Engineer: A strand phenylalanine, with a leucine right beside it, gives this site a distinctive greasy patch. The target is an acyl-CoA thioesterase from Acidobacteriota: MESRTVDDSRVQMTEIVLPADTNDKGSVFGGRILALIDKCAGIAAMRHSNSVCVTASVDSVAFLNPVRVGDVVSLTGILTAAFSTSMEIKVEVWSENPIARTRQLTTTAYVTMVAVDGNFKPRSCAPLEARNDVERDRAARANERRRQRLDSRIRA

The starting minibinder is: MSKKKEQMFELVNKAFDYIREALEGEEDLLPVITEFDIEKGRLRVDVYDAEGRRYVFNFKQKYN

In silico complex, binder last:
């Protein structure tokens, strides 16, 4: 299976905040933000693996800033690593108020996606080629996060 | 999996509503999802306030 680069699967999404997405104070539901993160990561994983993918885990997610009605939400998704059948995707969520011309980071999440076959069994996915020191560092940190995830499952 | 995932996203919404009510009057709250396990139906949210106090909330999704 031929290797692929980060740019082969990069995702950029832009969403409009609707009143139905918000609580009675006008803040976007956290579950809606997670759903967007999941969609973004799923698209990146499908592009990389050419497979249906399922979500295996989401690492700690801090909700740094609220998102309000009238804001535009943009998400970027990039693979940080590809393993045998799984991939880690870093998703950044930004909120923008286009009237005030402000933009701020709302959330960063690391999502693990697994490529699956027609029976929803894990299947192999292409290797990720790290082309520079930034990408190599991302892969090293992704491996550390994966090691910690596996370590905690063993102790549980 | 798709149905369980959707139920977990809705659980997050309900959890944040519950937390907002429970901590009404507190300023500058930082919620952090520290466990999100779709298969086990587990959600943990740690909330930090401006004084650095931590409140821990655990939620469970029962699957049919």
């Amino acid at each position: 299976m031929e290797s692929r680069t980060v740019d082969d699967s990069r995702v950029q999404m832009t969403e409009i905040v609707l009143p139905a997405d918000t609580n009675d104070k006008g803040s976007v539901f956290g579950g809606r933000i997670l759903a967007l993160i999941d969609k973004c990561a799923g698209i990146a994983a499908m592009r990389h693996s050419n497979s249906v993918c399922v979500t295996a885990s989401v690492d700690s997610v801090a909700f740094l800033n609220p998102v309000r009605v009238g804001d535009v939400v943009s998400l970027t998704g990039i693979l940080t690593a590809a393993f045998s059948t799984s991939m880690e995707i870093k998703v950044e969520v930004w909120s923008e108020n286009p009237i005030a011309r402000t933009r701020q980071l709302t959330t960063t999440a690391y999502v693990t996606m697994v490529a699956v076959d027609g029976n929803f069994k894990p299947r192999s996915c292409a290797p990720l080629e790290a082309r520079n020191d930034v990408e190599r560092d991302r892969a090293a940190r992704a491996n550390e996060r994966r090691r910690q995830r596996l370590d905690s499952r063993i102790r549980a | 999996m798709s149905k369980k995932k959707e139920q977990m996203f809705e659980l997050v919404n309900k959890a944040f509503d519950y937390i907002r009510e429970a901590l009404e009057g507190e300023e500058d709250l930082l919620p952090v999802i520290t466990e999100f396990d779709i298969e086990k139906g587990r959600l943990r949210v740690d909330v930090y306030d401006a004084e650095g106090r931590r409140y821990v909330f655990n939620f469970k999704q029962k699957y049919n």

How do they meet?

Analyst: All structures and binding effects here are computed, and none is measured. The binder's first helix lies against target Gly30, Gly31, Leu34 and Asp38, while its first strand pairs with target Val61 and Phe63.

Engineer: What does L30Y do in the binder's loop?

Analyst: Predicted affinity is essentially unchanged, so the baseline, our best design so far, stays. Leucine rests on target Leu64, whereas tyrosine only grazes Phe63 and Leu64, apparently adding nothing useful.

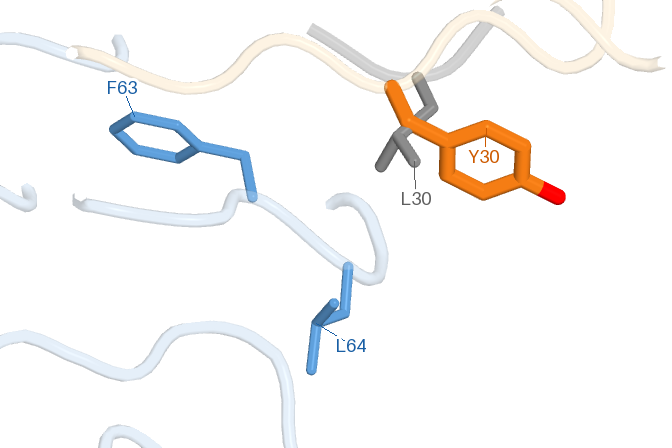
L30Y beside target Phe63 and Leu64, with the old side chain gray, the new one orange and target residues blue. These views use one predicted model apiece and draw its polar contacts as dashes; some don't hold up in repeat predictions, and the text doesn't count them.

Engineer: And F16Y with F36R?

Analyst: A large predicted loss, with no reliable pose. In the baseline, helix residue Phe16 contacts target Gly30 and Phe63, and strand residue Phe36 covers target Leu34 and Val58. Both replacements probably put polar groups into nonpolar surroundings.

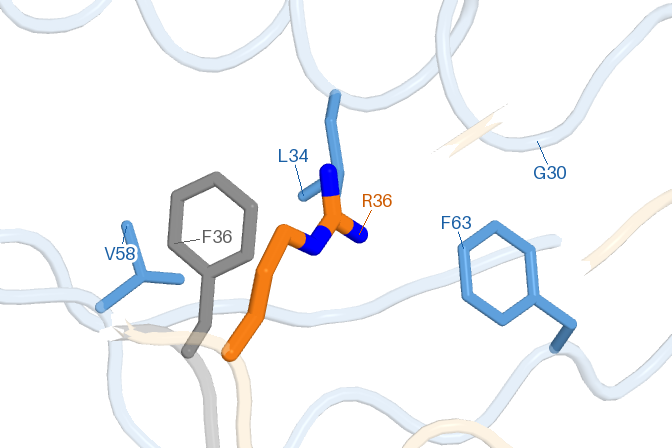
F36R laid onto the earlier pose, with target Gly30, Leu34, Val58 and Phe63.

Engineer: What about F9Y in the helix?

Analyst: It is predicted to be neutral and is not kept. The ring still lies on target Gly31, Leu34 and Ala35, though it no longer packs against Asp38.

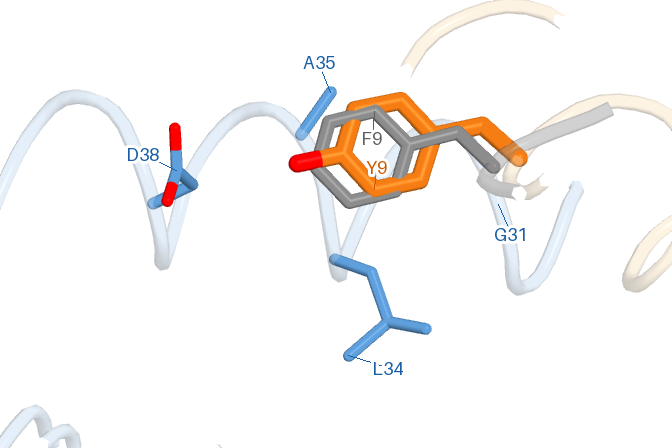
F9Y with target Gly31, Leu34, Ala35 and Asp38.

Engineer: How does K5R fare?

Analyst: It is predicted to destabilize the complex. The helix lysine forms a salt bridge with target Asp38, and the arginine variant has no dependable pose. The charge is the same, so shape may matter.

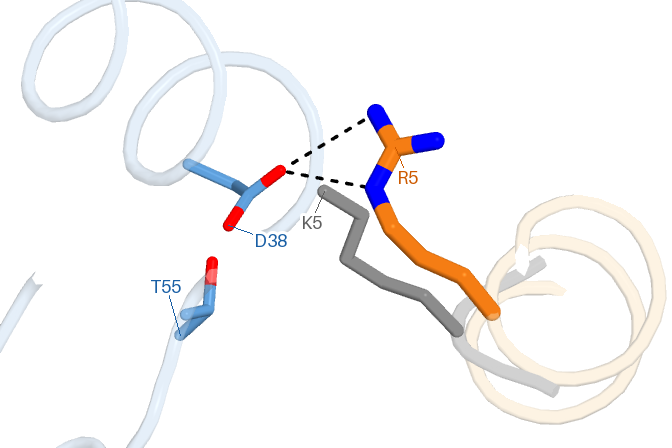
K5R near target Asp38 and Thr55.

Engineer: And the charge reversal E24K?

Analyst: Predicted binding holds steady, as does the baseline. Neither side chain at this loop position keeps contact with the target.

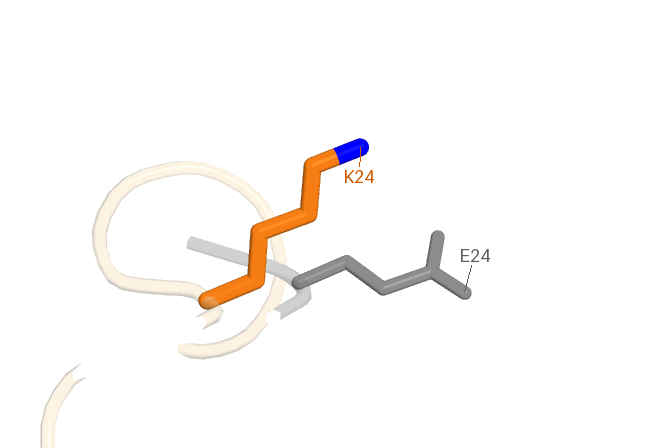
E24K, with no target residue close enough to draw.

Engineer: What does F16Y do alone?

Analyst: Predicted affinity decreases, and the pose is uncertain. The hydroxyl may fit poorly where phenylalanine meets target Gly30 and Phe63. The loss is smaller than with F36R included, suggesting that the arginine does its own damage.

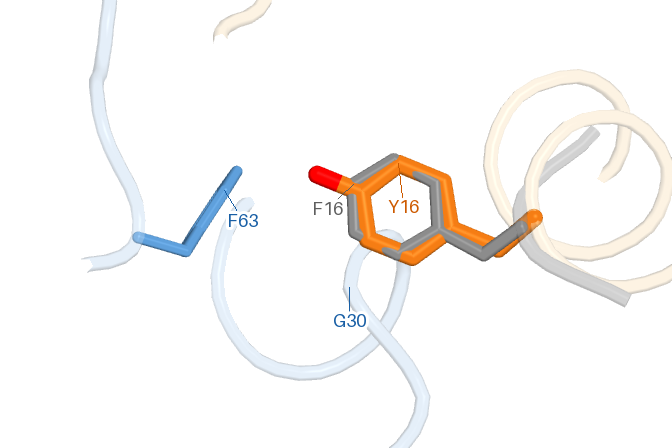
F16Y with target Gly30 and Phe63.

Engineer: Suppose F9Y comes with F16L?

Analyst: The prediction is about level, so neither is kept. Tyr9 sits as it does alone, and Leu16 retains target Phe63 but loses Gly30. Binder Pro31, Val32 and Ile33 gain packing along the target strand, perhaps compensating.

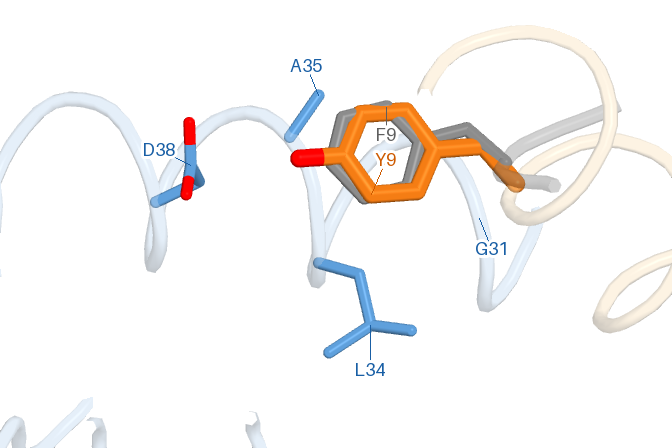
F9Y from this pair, with target Gly31, Leu34, Ala35 and Asp38.

Engineer: And F9Y with R20N?

Analyst: No real change is predicted, and the baseline stands. Tyr9 hydrogen-bonds to target Asp38, while helix position 20 trades a salt bridge with target Asp24 for a faint touch on Asn23. These effects may cancel.

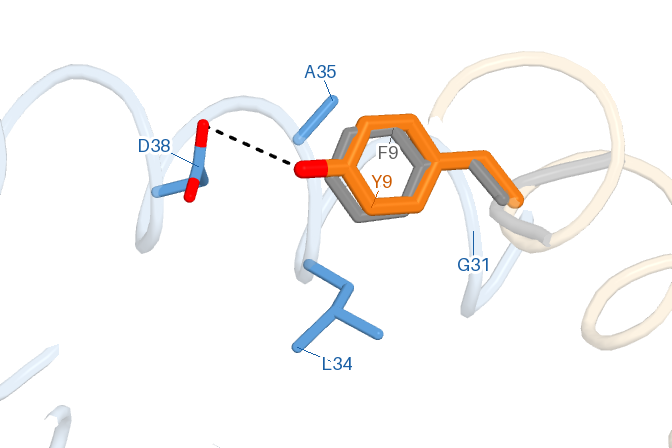
F9Y from this variant, against target Gly31, Leu34, Ala35 and Asp38.

Engineer: What about F9Y with I38V?

Analyst: A predicted gain, and both enter the baseline. Tyr9 packs against target Gly31, Leu34 and Ala35, and binder Lys5 loses its packing against target Asp38. Since F9Y alone is neutral, the valine seems to matter, perhaps jointly with it. Contacts don't explain why, as neither residue at binder loop position 38 steadily touches the target.

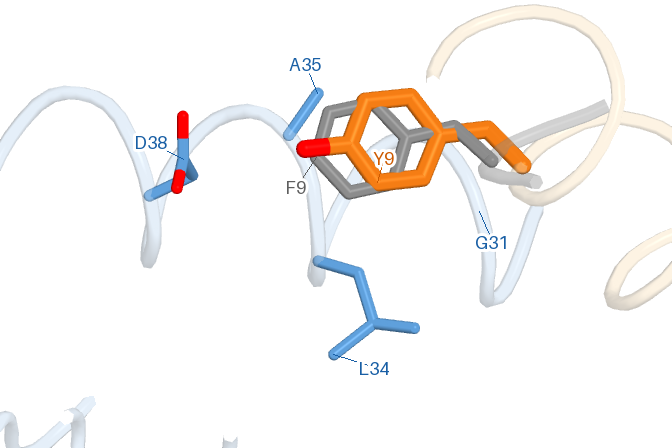
F9Y in this combination, with target Gly31, Leu34, Ala35 and Asp38.

Engineer: What does I33Q do in the strand?

Analyst: It is predicted to stabilize the complex and is carried forward. Isoleucine packs against target Leu34 and Phe63 and pairs with Val61's backbone, whereas glutamine merely brushes Ser60 and Val61.

The pose shifts, however. Binder Met8 reaches target Leu34, and Tyr9 packs against and hydrogen-bonds to target Asp38. Binder Phe16 leaves Gly30 and Phe63, and Leu30 stops packing against Leu64. The benefit probably comes from this rearrangement.

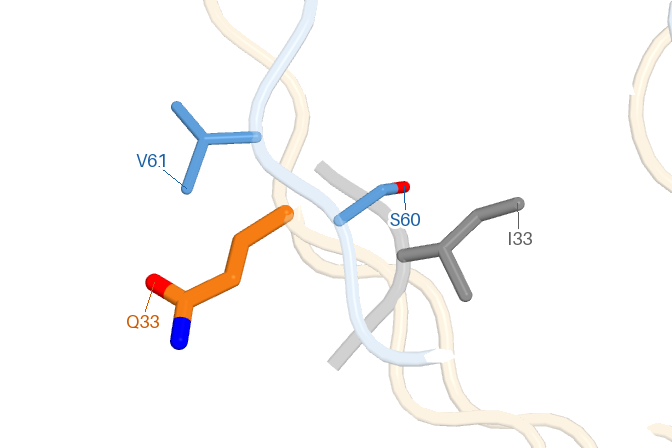
I33Q near target Ser60 and Val61, with the old binder laid onto the new pose.

Engineer: How about L29N with L30K in the loop?

Analyst: Predicted affinity scarcely moves, so the baseline remains. Asn29 still contacts target Phe63, and Lys30 keeps the backbone hydrogen bond to target Leu64, which needs no particular side chain. Binder Arg20 and Asp28 lose hydrogen bonds to the target backbone without evident cost.

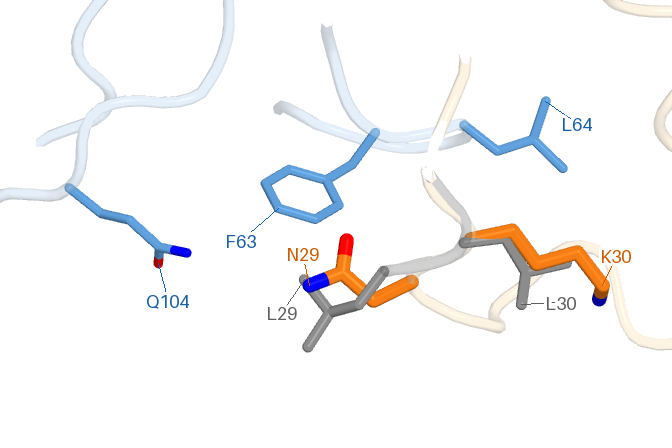
L30K and L29N with target Phe63, Leu64 and Gln104.

Engineer: And P31K in the strand?

Analyst: It is predicted to diminish binding sharply. Proline only skims target Ala62 and Phe63, while lysine packs against Val61. Despite new contacts elsewhere, binder Met8 loses target Leu34, Tyr9 loses Gly31, and Asp28 loses its backbone bond to Asn65. Proline's rigidity may keep the binder aligned.

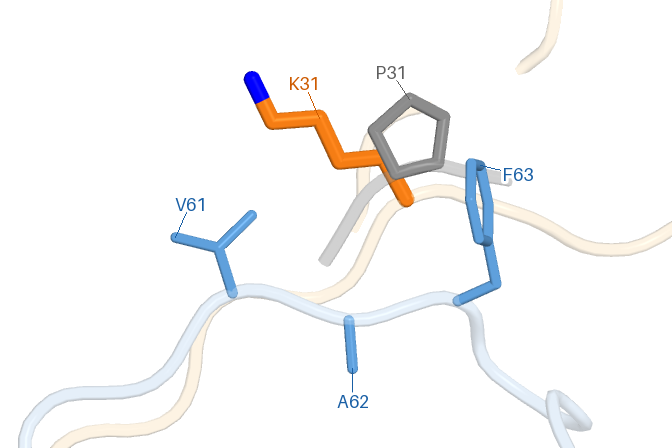
P31K with target Val61, Ala62 and Phe63.

Engineer: What follows from D28E with V38A?

Analyst: A predicted loss. In this baseline, loop residue Asp28 hydrogen-bonds to target Asn65 and forms a salt bridge with Arg68, but the longer glutamate just grazes Asn65. Binder Val38 now lies on target Thr55, Ala56 and Ser57. Alanine gives up Ser57, and binder Glu39 loses its backbone bond to Ala56. Either replacement could be responsible.

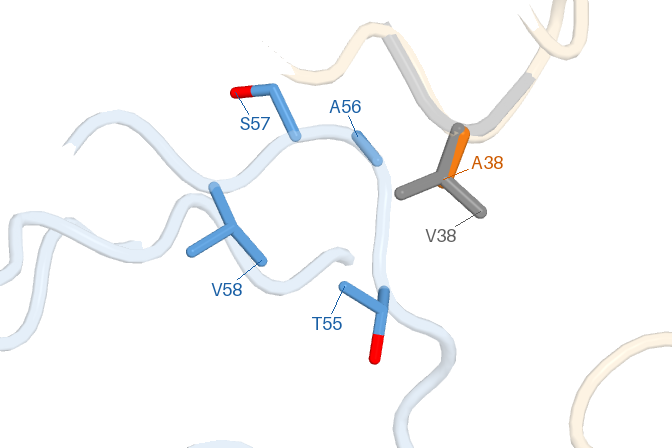
V38A with target Thr55, Ala56, Ser57 and Val58.

Engineer: And F16Y with R20K?

Analyst: Predicted affinity decreases. Tyr16 keeps phenylalanine's contact with target Leu64 and adds Gly30. Lys20 still bonds to target Asn65 but lacks arginine's hydrogen bonds to the Val28 and Leu64 backbone. Those bonds also vanish in the neutral L29N and L30K step, so the tyrosine may share the blame.

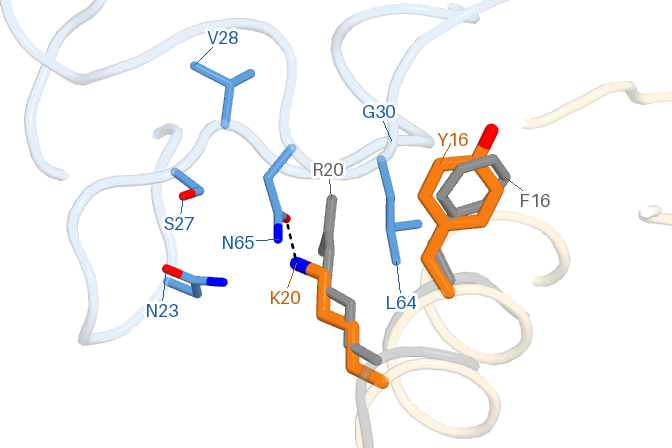
R20K and F16Y with target Asn23, Ser27, Val28, Gly30, Leu64 and Asn65.

Engineer: What about R20Y, E24K and V38T together?

Analyst: They are predicted to destabilize the complex severely. Tyr20 exchanges arginine's hydrogen bonds for packing against target Lys25, and Lys24 makes no lasting contact. Thr38 hydrogen-bonds to the backbone of target Thr55 and Ala56 but loses valine's packing on Thr55 and Ser57. Binder Met8, Tyr9 and Phe16 also shed contacts, so the cause cannot be pinned on one replacement.

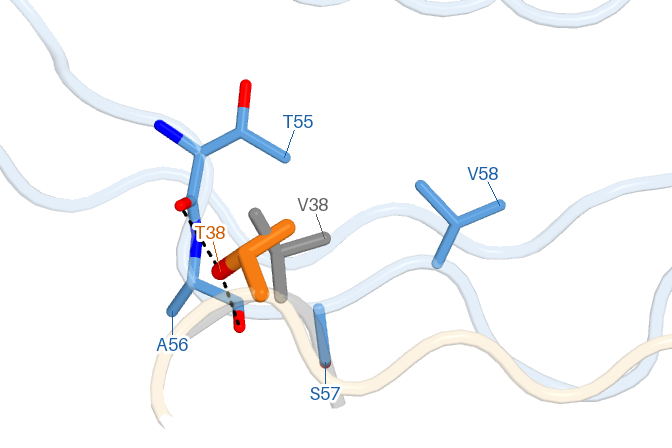
V38T with target Thr55, Ala56, Ser57 and Val58.

Engineer: And F16M, D37E and V38Q?

Analyst: A large predicted loss, with no trustworthy pose. In the baseline, Phe16 contacts target Leu64, strand residue Asp37 forms a salt bridge with target Arg153, and Val38 lies against the target strand. More flexible side chains may fit these places poorly, though their effects cannot be separated.

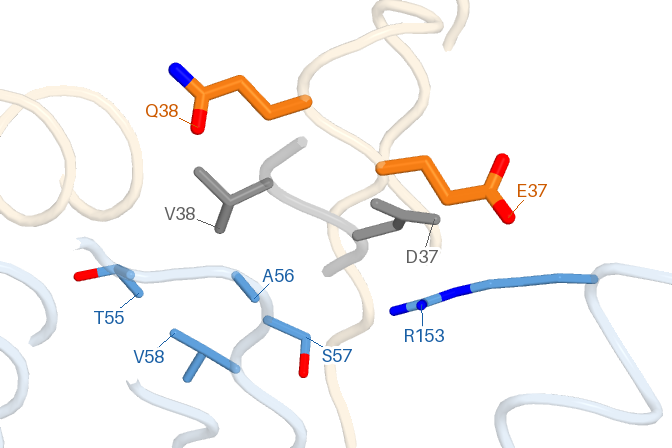
V38Q and D37E laid onto the earlier pose, with target Thr55, Ala56, Ser57, Val58 and Arg153.

Engineer: How do E24K, K40R and K60L fare?

Analyst: They are predicted to boost binding, and all join the baseline. Positions 24 and 60, the latter in the third strand, have no steady target contact before or after. Loop residue Arg40 packs against target Arg153, which lysine only grazes, although this brings like charges close. The contacts don't clearly explain the gain.

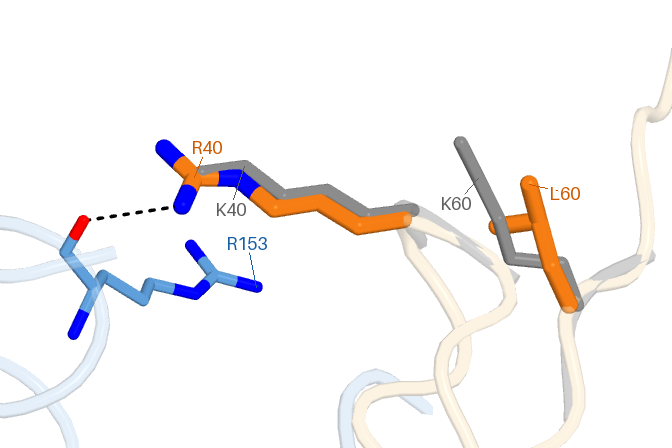
K40R and K60L, with target Arg153.

Engineer: Which design comes out best?

Analyst: That one, carrying F9Y, E24K, I33Q, I38V, K40R and K60L. It has a confidently modelled interface and a large predicted gain over the start: MSKKKEQMYELVNKAFDYIREALKGEEDLLPVQTEFDVERGRLRVDVYDAEGRRYVFNFLQKYN

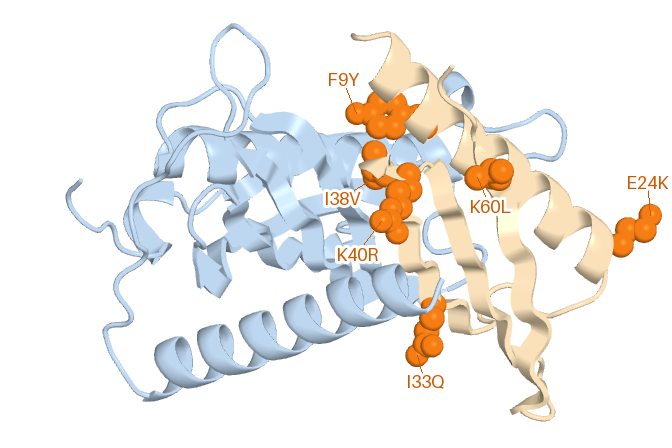
The final complex, with the target pale blue, the binder pale orange and side chains that differ from the start as orange spheres.

Engineer: So what does this target want from a binder?

Analyst: The predictions favor backbone pairing along target Ala56 to Leu64, with binder Phe36 covering Leu34 and Val58, and a compact valine at binder position 38. Glutamine at 33 accompanies the preferred pose. In the binder's helix, they favor Met8, Val12 and an aromatic ring at 9 over target Leu34, with Phe16 against target Leu64.

Around this core, binder Lys5 meets target Asp38, Arg20 hydrogen-bonds around target Leu64 and Asn65, Asp28 meets target Arg68, and Asp37 and Glu39 meet target Arg153. Binder positions 24, 29 and 30 appear tolerant. The predictions argue against arginine at 5, tyrosine at 16 and lysine in place of Pro31. Less certainly, since these come only in combinations, they disfavor arginine at 36 and smaller or polar residues in place of Val38.